# Shaping a nanobody against a NIL domain protein

The starting design is a 116-residue nanobody that sits across a helix and the neighbouring strands of its target, a NIL domain protein from Acidimicrobiaceae.

Target sequence: MAHQRVKLIYPPGLVTQPVLAHLALDHRVMADIRRANVEDGTGWLVCELEGDAIDLTSGLAWLVEIGVEVESLGDVVES

Starting nanobody: EVQLVESGGGLVQAGGSLRLSCAASGSISSIYVMGWYRQAPGKQRVVVASIWDDGEIGYSNSVKGRFTISRDNAKNTVYLQMNSLKPEDTAVYYCWLLDGGSRLYWGQGTQVTVSS

The predicted pose of the binder on its target:
């Protein structure tokens, strides 16, 4: 199991869709939500994604292709 | 812009080996993950191998133990060593890169054909 800490930024049209459910079902990637914010029809999540490294790869590619912005947060203090 | 150029594809007999290269060029701010997808005729494009900025490496189950991904950071180049090739490995292989700004790049693809 690998872990990647990310901020996921949803475009307005995706807030109503079960993105994390598809990530789990279709890509075998589990999200452990650390922070979330929903304002003005937009949203973002700070989460730790867990799965095999290859599944994390397919999951992140899919997220970007459907319009979710993915920011790597890493494990180090912000730099 | 980032551009990805694959090389190393070709025709090989079953049991043989090929080495794919993918060089990333252009305005590269950071690389989060690079890897390889492949698309066999009539099939969906699927992930084969990946290498992450933190050193994590992933392989699909179908290629574990036969394929090895590696990276030359000085050249922003990723390699895929493909050993013990099988006819089912026949596909167009695409290099893939996700950068730190959430931008996704694909190469044009290189054909790998494994004859029995």
């Amino acid at each position: 199991m690998a872990h990647q800490r990310v901020k996921l930024i949803y475009p307005p049209g995706l807030v109503t869709q079960p993105v994390l459910a598809h990530l789990a079902l279709d890509h075998r990637v589990m999200a452990d939500i650390r922070r979330a914010n929903v304002e003005d029809g937009t949203g973002w999540l700070v989460c730790e994604l867990e799965g095999d490294a290859i599944d994390l790869t397919s999951g992140l590619a899919w997220l970007v292709e459907i319009g979710v912005e993915v920011e790597s947060l890493g494990d180090v203090v912000e730099s | 812009e980032v551009q990805l150029v694959e090389s190393g594809g070709g025709l090989v007999q079953a049991g043989g080996s090929l080495r794919l290269s993918c060089a990333a060029s252009g305005s590269i701010s950071s690389i989060y993950v690079m890897g390889w997808y492949r698309q066999a005729p009539g099939k969906q494009r699927v992930v084969v191998a990946s290498i992450w900025d933190d050193g994590e490496i992933g392989y699909s189950n179908s290629v574990k133990g036969r394929f090895t991904i590696s990276r030359d950071n000085a050249k922003n180049t990723v390699y895929l060593q493909m050993n013990s090739l099988k006819p089912e490995d026949t596909a167009v292989y695409y290099c893939w890169l996700l950068d730190g700004g959430s931008r996704l790049y694909w190469g044009q693809g290189t054909q790998v054909t494994v004859s029995s």

All structures here are predicted, and each outcome is computed from them rather than measured. Residues are numbered sequentially along each chain, not by an antibody scheme.

The binder's S50 and W52, in CDR2, both hydrogen-bond to T57 on the target helix, while W96, L98 and L104 of CDR3 cover target T57, L60, A61 and V64. On the strands, binder Y32 and D54 hydrogen-bond to target Q4, and binder S102 to the backbone of target V70. Each candidate is built on the best design so far and compared with it.

## 1. What does E56L do in CDR2?

It brings a predicted gain and is carried forward. The glutamate touches only target A2, whereas leucine also reaches A53, and binder L98 picks up target V64. A nonpolar side chain probably suits the two alanines better than a charged one.

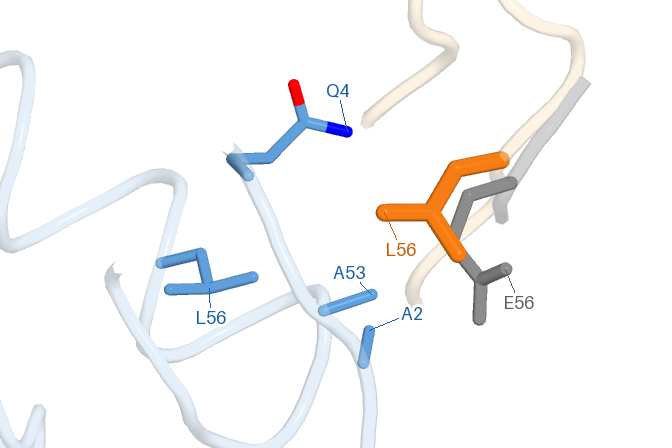
E56L beside target A2, Q4, A53 and L56, with the old side chain gray, the new one orange and target residues blue. The close-ups each come from a single predicted structure, whose polar contacts are dashed; the description keeps to bonds found in a majority of the models.

## 2. How does G100F fare in CDR3?

The predicted effect is neutral, so the candidate is set aside. Glycine has no steady contact, and the new ring rests on target S72. Meanwhile binder L98 loses target V64, so the two changes may offset each other.

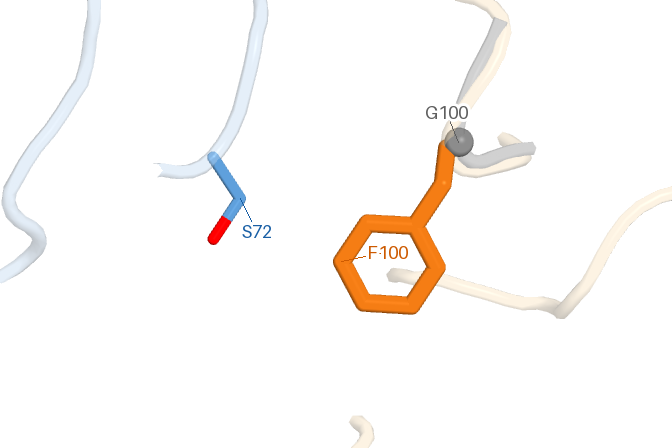
G100F with target S72.

## 3. What follows from Y32L in CDR1?

This mutation is predicted to be harmful. Tyrosine hydrogen-bonds to target Q4 and lies against Q4, L60 and S72, while leucine keeps only S72. Binder V47 also loses target T57. Leucine seems too small to span this patch between the strands and the helix.

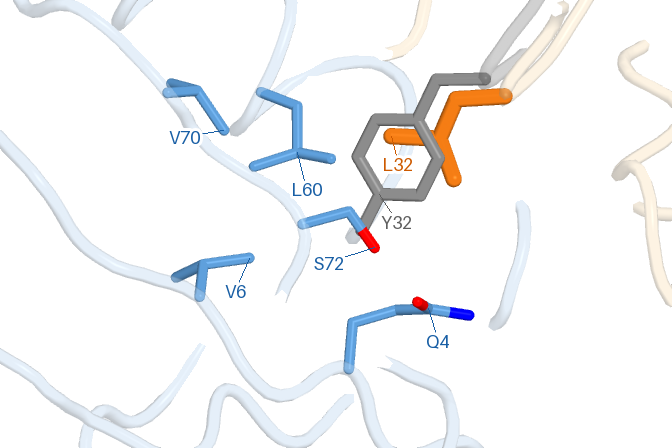
Y32L among target Q4, V6, L60, V70 and S72.

## 4. What happens with Y32H/S50Y/S102M?

The result is a large predicted loss. The candidate cannot be placed reliably on the target, so its contacts are unknown. All three replaced residues make hydrogen bonds, to target Q4, T57 and V70 respectively. Disturbing them together may remove too much support, but no single mutation can be blamed.

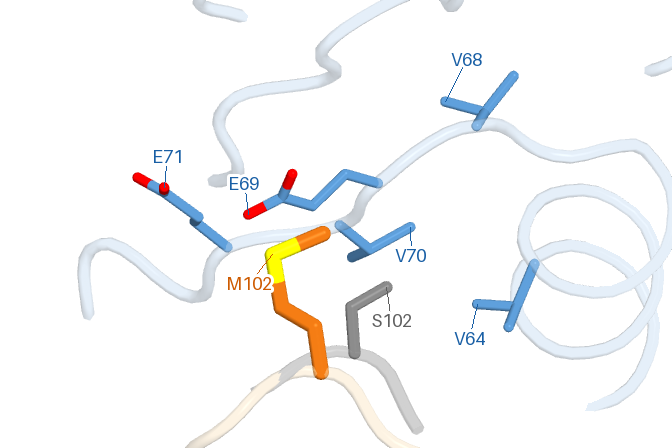
S102M laid onto the earlier design's pose, near target V64, E69 and V70.

## 5. Does M34T make a difference?

It is predicted to be harmless but no help, and methionine stays. Neither side chain at this CDR1 position makes lasting contact with the target, which probably explains the tolerance.

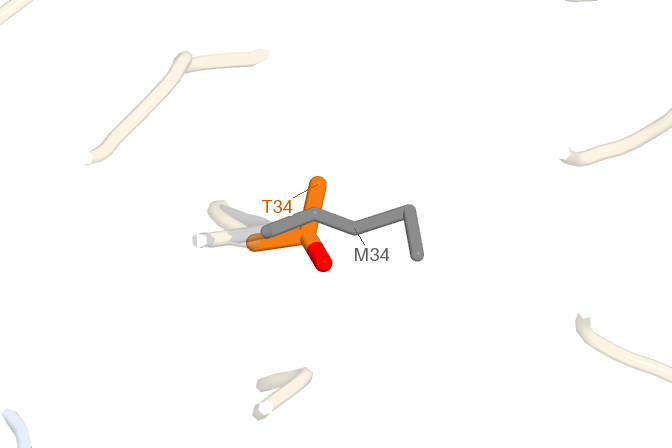
M34T, with no target residue near enough to draw.

## 6. What is the effect of S102F?

The predicted effect is negative. Serine lies against target E69 and V70 and hydrogen-bonds to the V70 backbone. Phenylalanine touches target L60, V70 and S72, but that bond is gone. Binder Y32 loses target L60 and S72, and binder V47 loses target T57. The ring appears to sacrifice a polar anchor while competing for surface that the binder already covers.

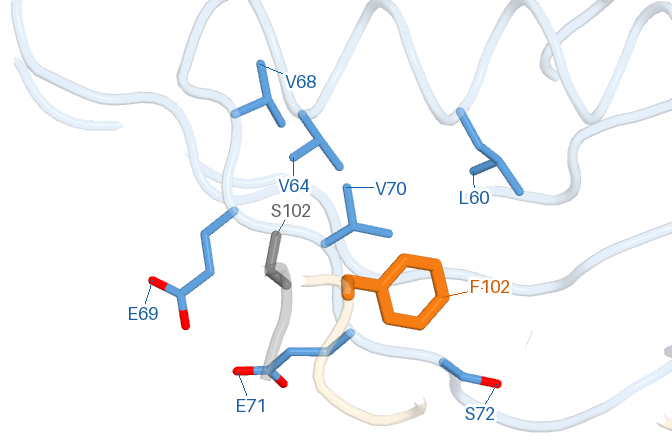
S102F with target L60, E69, V70 and S72.

## 7. How does Y32W/D54N/G100F compare?

It gives a predicted gain and becomes the best design so far. Binder W32 gives up the hydrogen bond to target Q4 but still covers Q4, L60 and S72, and adds V70. Binder position 54 switches its hydrogen bond from target Q4 to the backbone of V76, in a loop, and binder F100 meets target S72.

Binder W52 and L56 also reach target V76, although binder D53 now sits near the like-charged target D75. Binder W52 stops packing against target Q4 and T57, and binder V47 leaves T57 too. The broader ring and the new hold on the loop are plausible causes of the gain, but only G100F has been tried alone, and it made no clear difference.

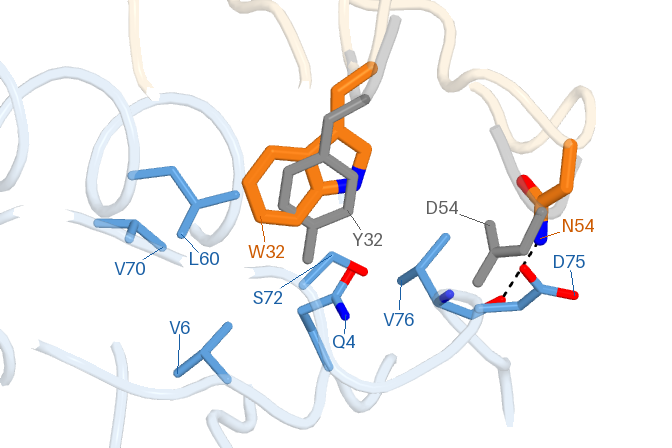
Y32W and D54N with target Q4, L60, V70, S72, D75 and V76.

## 8. What comes of W52I/N54Y/W96H?

The prediction is essentially unchanged, and the candidate is not kept. Binder I52 touches target A53 and V76, losing tryptophan's contacts with target L56 and L60 and its hydrogen bond to T57. Binder Y54 keeps the backbone bond to target V76 and also leans on that residue. Binder H96 retains target A61 but not T57.

Elsewhere, binder V33 and V47 meet target T57, and binder W32 reaches target V6. These contacts may compensate for removing two tryptophans.

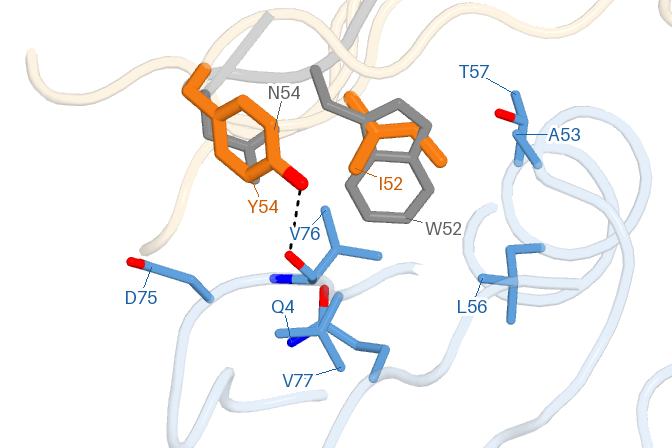
W52I and N54Y near target A53, L56, T57 and V76.

## 9. Where does S50Y/L56Q/L98H lead?

It leads to a large predicted loss, with no dependable model of the complex. In the best design so far, binder S50 bonds to target T57, binder L56 covers target A53, V76 and E78, and binder L98 touches target L60. Tyrosine may crowd the helix, and polar replacements may suit the leucine sites poorly, but these possibilities cannot be separated.

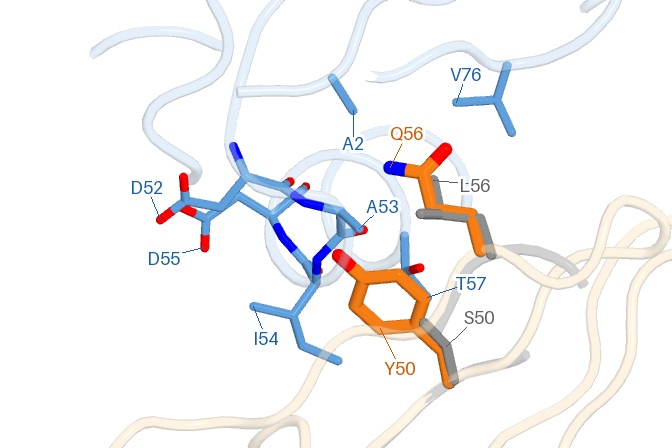
L56Q and S50Y laid onto the earlier design's pose, near target A53, I54, T57 and V76.

## 10. What about S50P/Y59W/S102E?

The predicted effect is strongly negative. Binder P50 sits against target I54 and T57 but cannot make serine's hydrogen bond. Binder E102 loses the bond to the target V70 backbone and brings a negative charge close to target E69, where repulsion is likely. Binder position 59 only grazes target I54, before and after.

Binder W52 also loses its bond to target T57, and binder L98 leaves target L60, so the damage may have several sources.

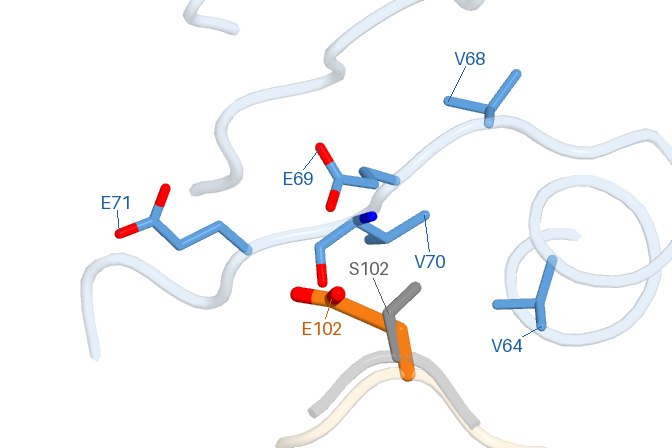
S102E beside target V68, E69, V70 and E71.

## 11. How does the design respond to W32N?

A predicted loss follows. Tryptophan covers target Q4, L60, V70 and S72, whereas asparagine holds no steady contact. Binder F100 picks up target L60 and V70, apparently without making up the difference, and binder W52 loses its bond to target T57. Together with Y32L, this suggests that the site calls for a large aromatic ring.

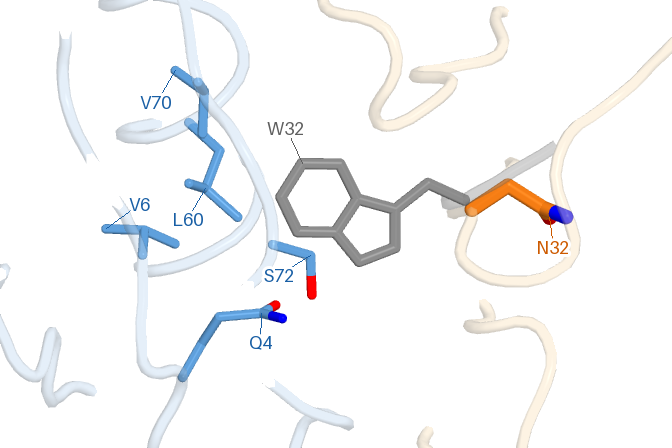
W32N among target Q4, V6, L60, V70 and S72.

## 12. What does S50Y/I57L/L104F change?

This candidate is predicted to be very harmful, and its placement is too uncertain to read contacts from. Beforehand, binder S50 bonds to target T57, binder I57 only brushes target A53, and binder L104 lies along target A61, V64 and E65. All three candidates containing S50Y lack a reliable pose. That points to limited room beside target T57, although the mutation is never tested alone.

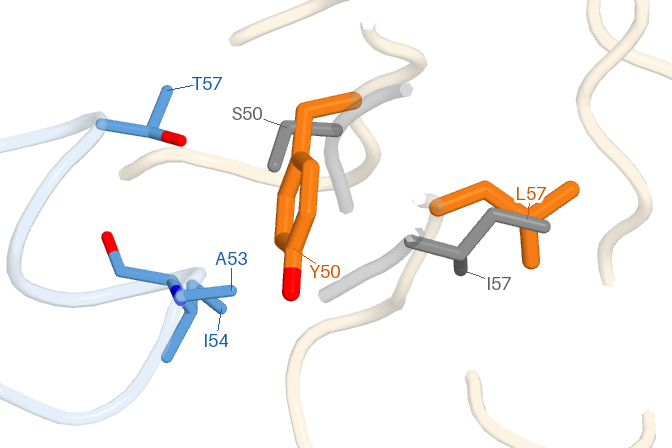
S50Y and I57L with target A53, I54 and T57.

## 13. Does L104I matter?

It is predicted to be harmless, with no gain, so leucine remains. Isoleucine keeps target A61 and V64 and drops E65. Covering the nonpolar part of this helix surface is probably the position's main contribution.

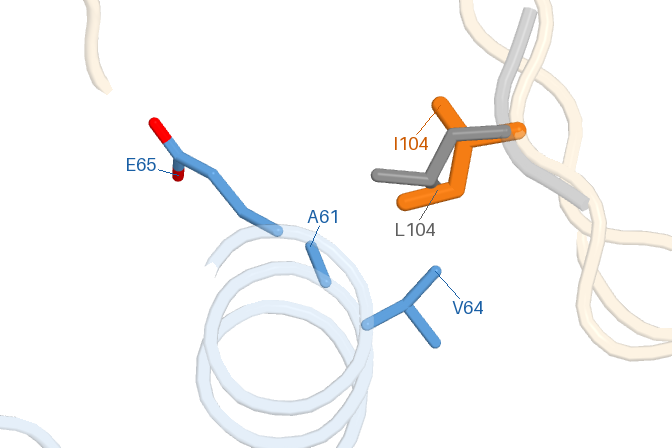
L104I against target A61, V64 and E65.

## 14. How does G58A turn out?

The predicted effect is neutral, and glycine is retained. The added methyl group turns a glancing approach to target A53 and I54 into packing. Binder V47 gains target T57 and binder W106 hydrogen-bonds to target E65, while binder L56 loses target A53. The contacts do not clearly explain why no gain results.

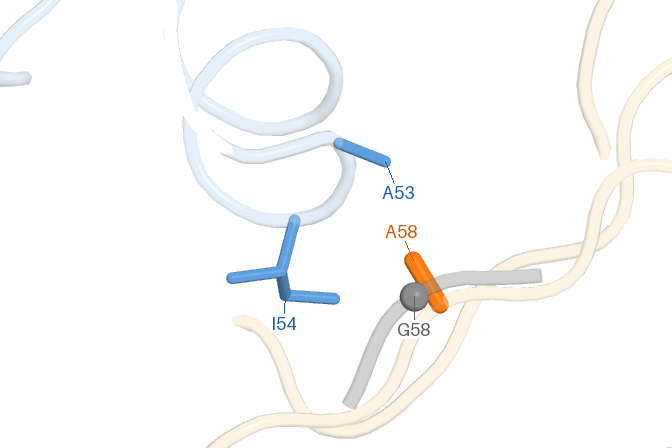
G58A next to target A53 and I54.

## 15. What results from W52Y/L56R/I57F?

The outcome is a predicted loss. Binder Y52 hydrogen-bonds to target T57 and to the backbones of A53 and T57, and keeps target L56 while losing L60 and V76. Binder R56 forms a salt bridge with target D75 and touches A2 and A53, but leaves V76 and E78. Position 57 of the binder remains marginal.

Binder N54 moves its bond from the target V76 backbone to D75, and binder D53 is no longer close to that aspartate. The charge pairing looks better, so the lost hold on target V76 may outweigh the new polar contacts.

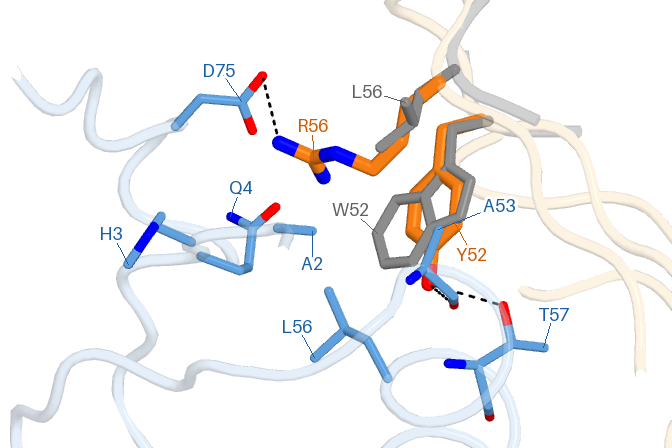
W52Y and L56R with target A2, A53, L56, T57 and D75.

## 16. How does V33I/S50N/S102K fare?

It produces a large predicted loss. Binder I33 only skims target T57 and L60, much as valine skims T57, and binder N50 preserves serine's bond and packing there. Binder K102 touches target E69, V70 and E71, yet forms no salt bridge and loses the backbone bond to V70.

Binder W52 also loses its bond to target T57, and binder L98 parts from target L60. The larger side chains may unsettle a close fit, though their individual shares are unknown.

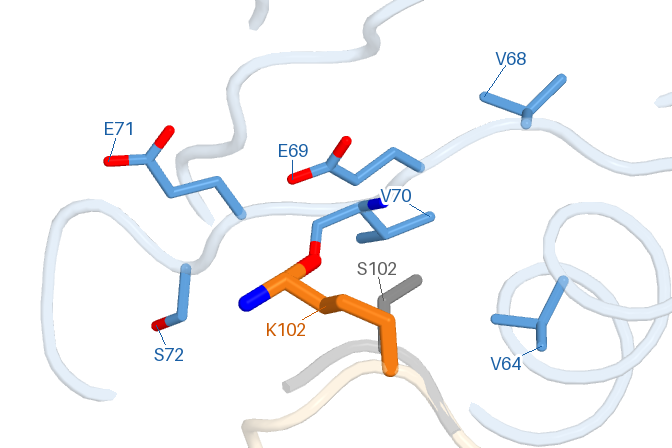
S102K near target E69, V70, E71 and S72.

## Which design is best overall?

Candidate 7 is best, carrying Y32W/D54N/E56L/G100F, with a large predicted gain over the start and a confidently modelled interface.

Final nanobody: EVQLVESGGGLVQAGGSLRLSCAASGSISSIWVMGWYRQAPGKQRVVVASIWDNGLIGYSNSVKGRFTISRDNAKNTVYLQMNSLKPEDTAVYYCWLLDFGSRLYWGQGTQVTVSS

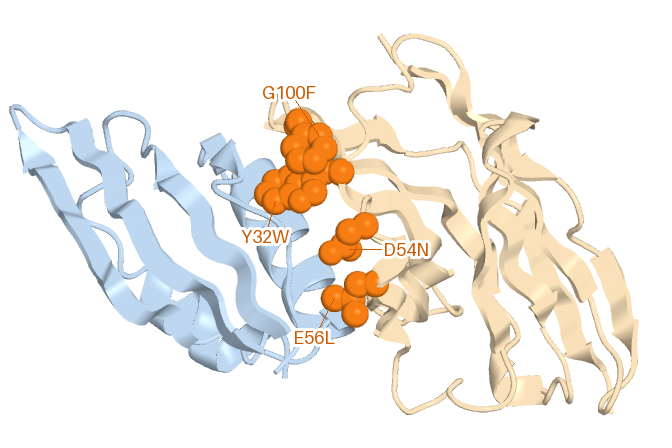
The whole final complex, with the target pale blue, the binder pale orange and side chains that differ from the start as orange spheres.

## What does this target want from a binder?

The predictions favor a large aromatic side chain at binder position 32, spanning target Q4, L60, V70 and S72. They also favor serine at binder positions 102 and 50, bonded to the target V70 backbone and to T57 respectively. Every candidate replacing either serine shows a predicted loss, although only S102F isolates the change.

In CDR2, they favor leucine at position 56 against target A53 and V76, and a residue at 54 that bonds to the target V76 backbone. Along the helix, binder W52, W96, L98 and L104 supply nonpolar cover with some latitude: isoleucine serves at 104, and both tryptophans can be replaced within W52I/N54Y/W96H.

The predictions argue against smaller, nonaromatic residues at binder position 32 and bulk at 102. More tentatively, they discourage tyrosine at 50, charge at 102, and trading the contacts with target V76 for a salt bridge.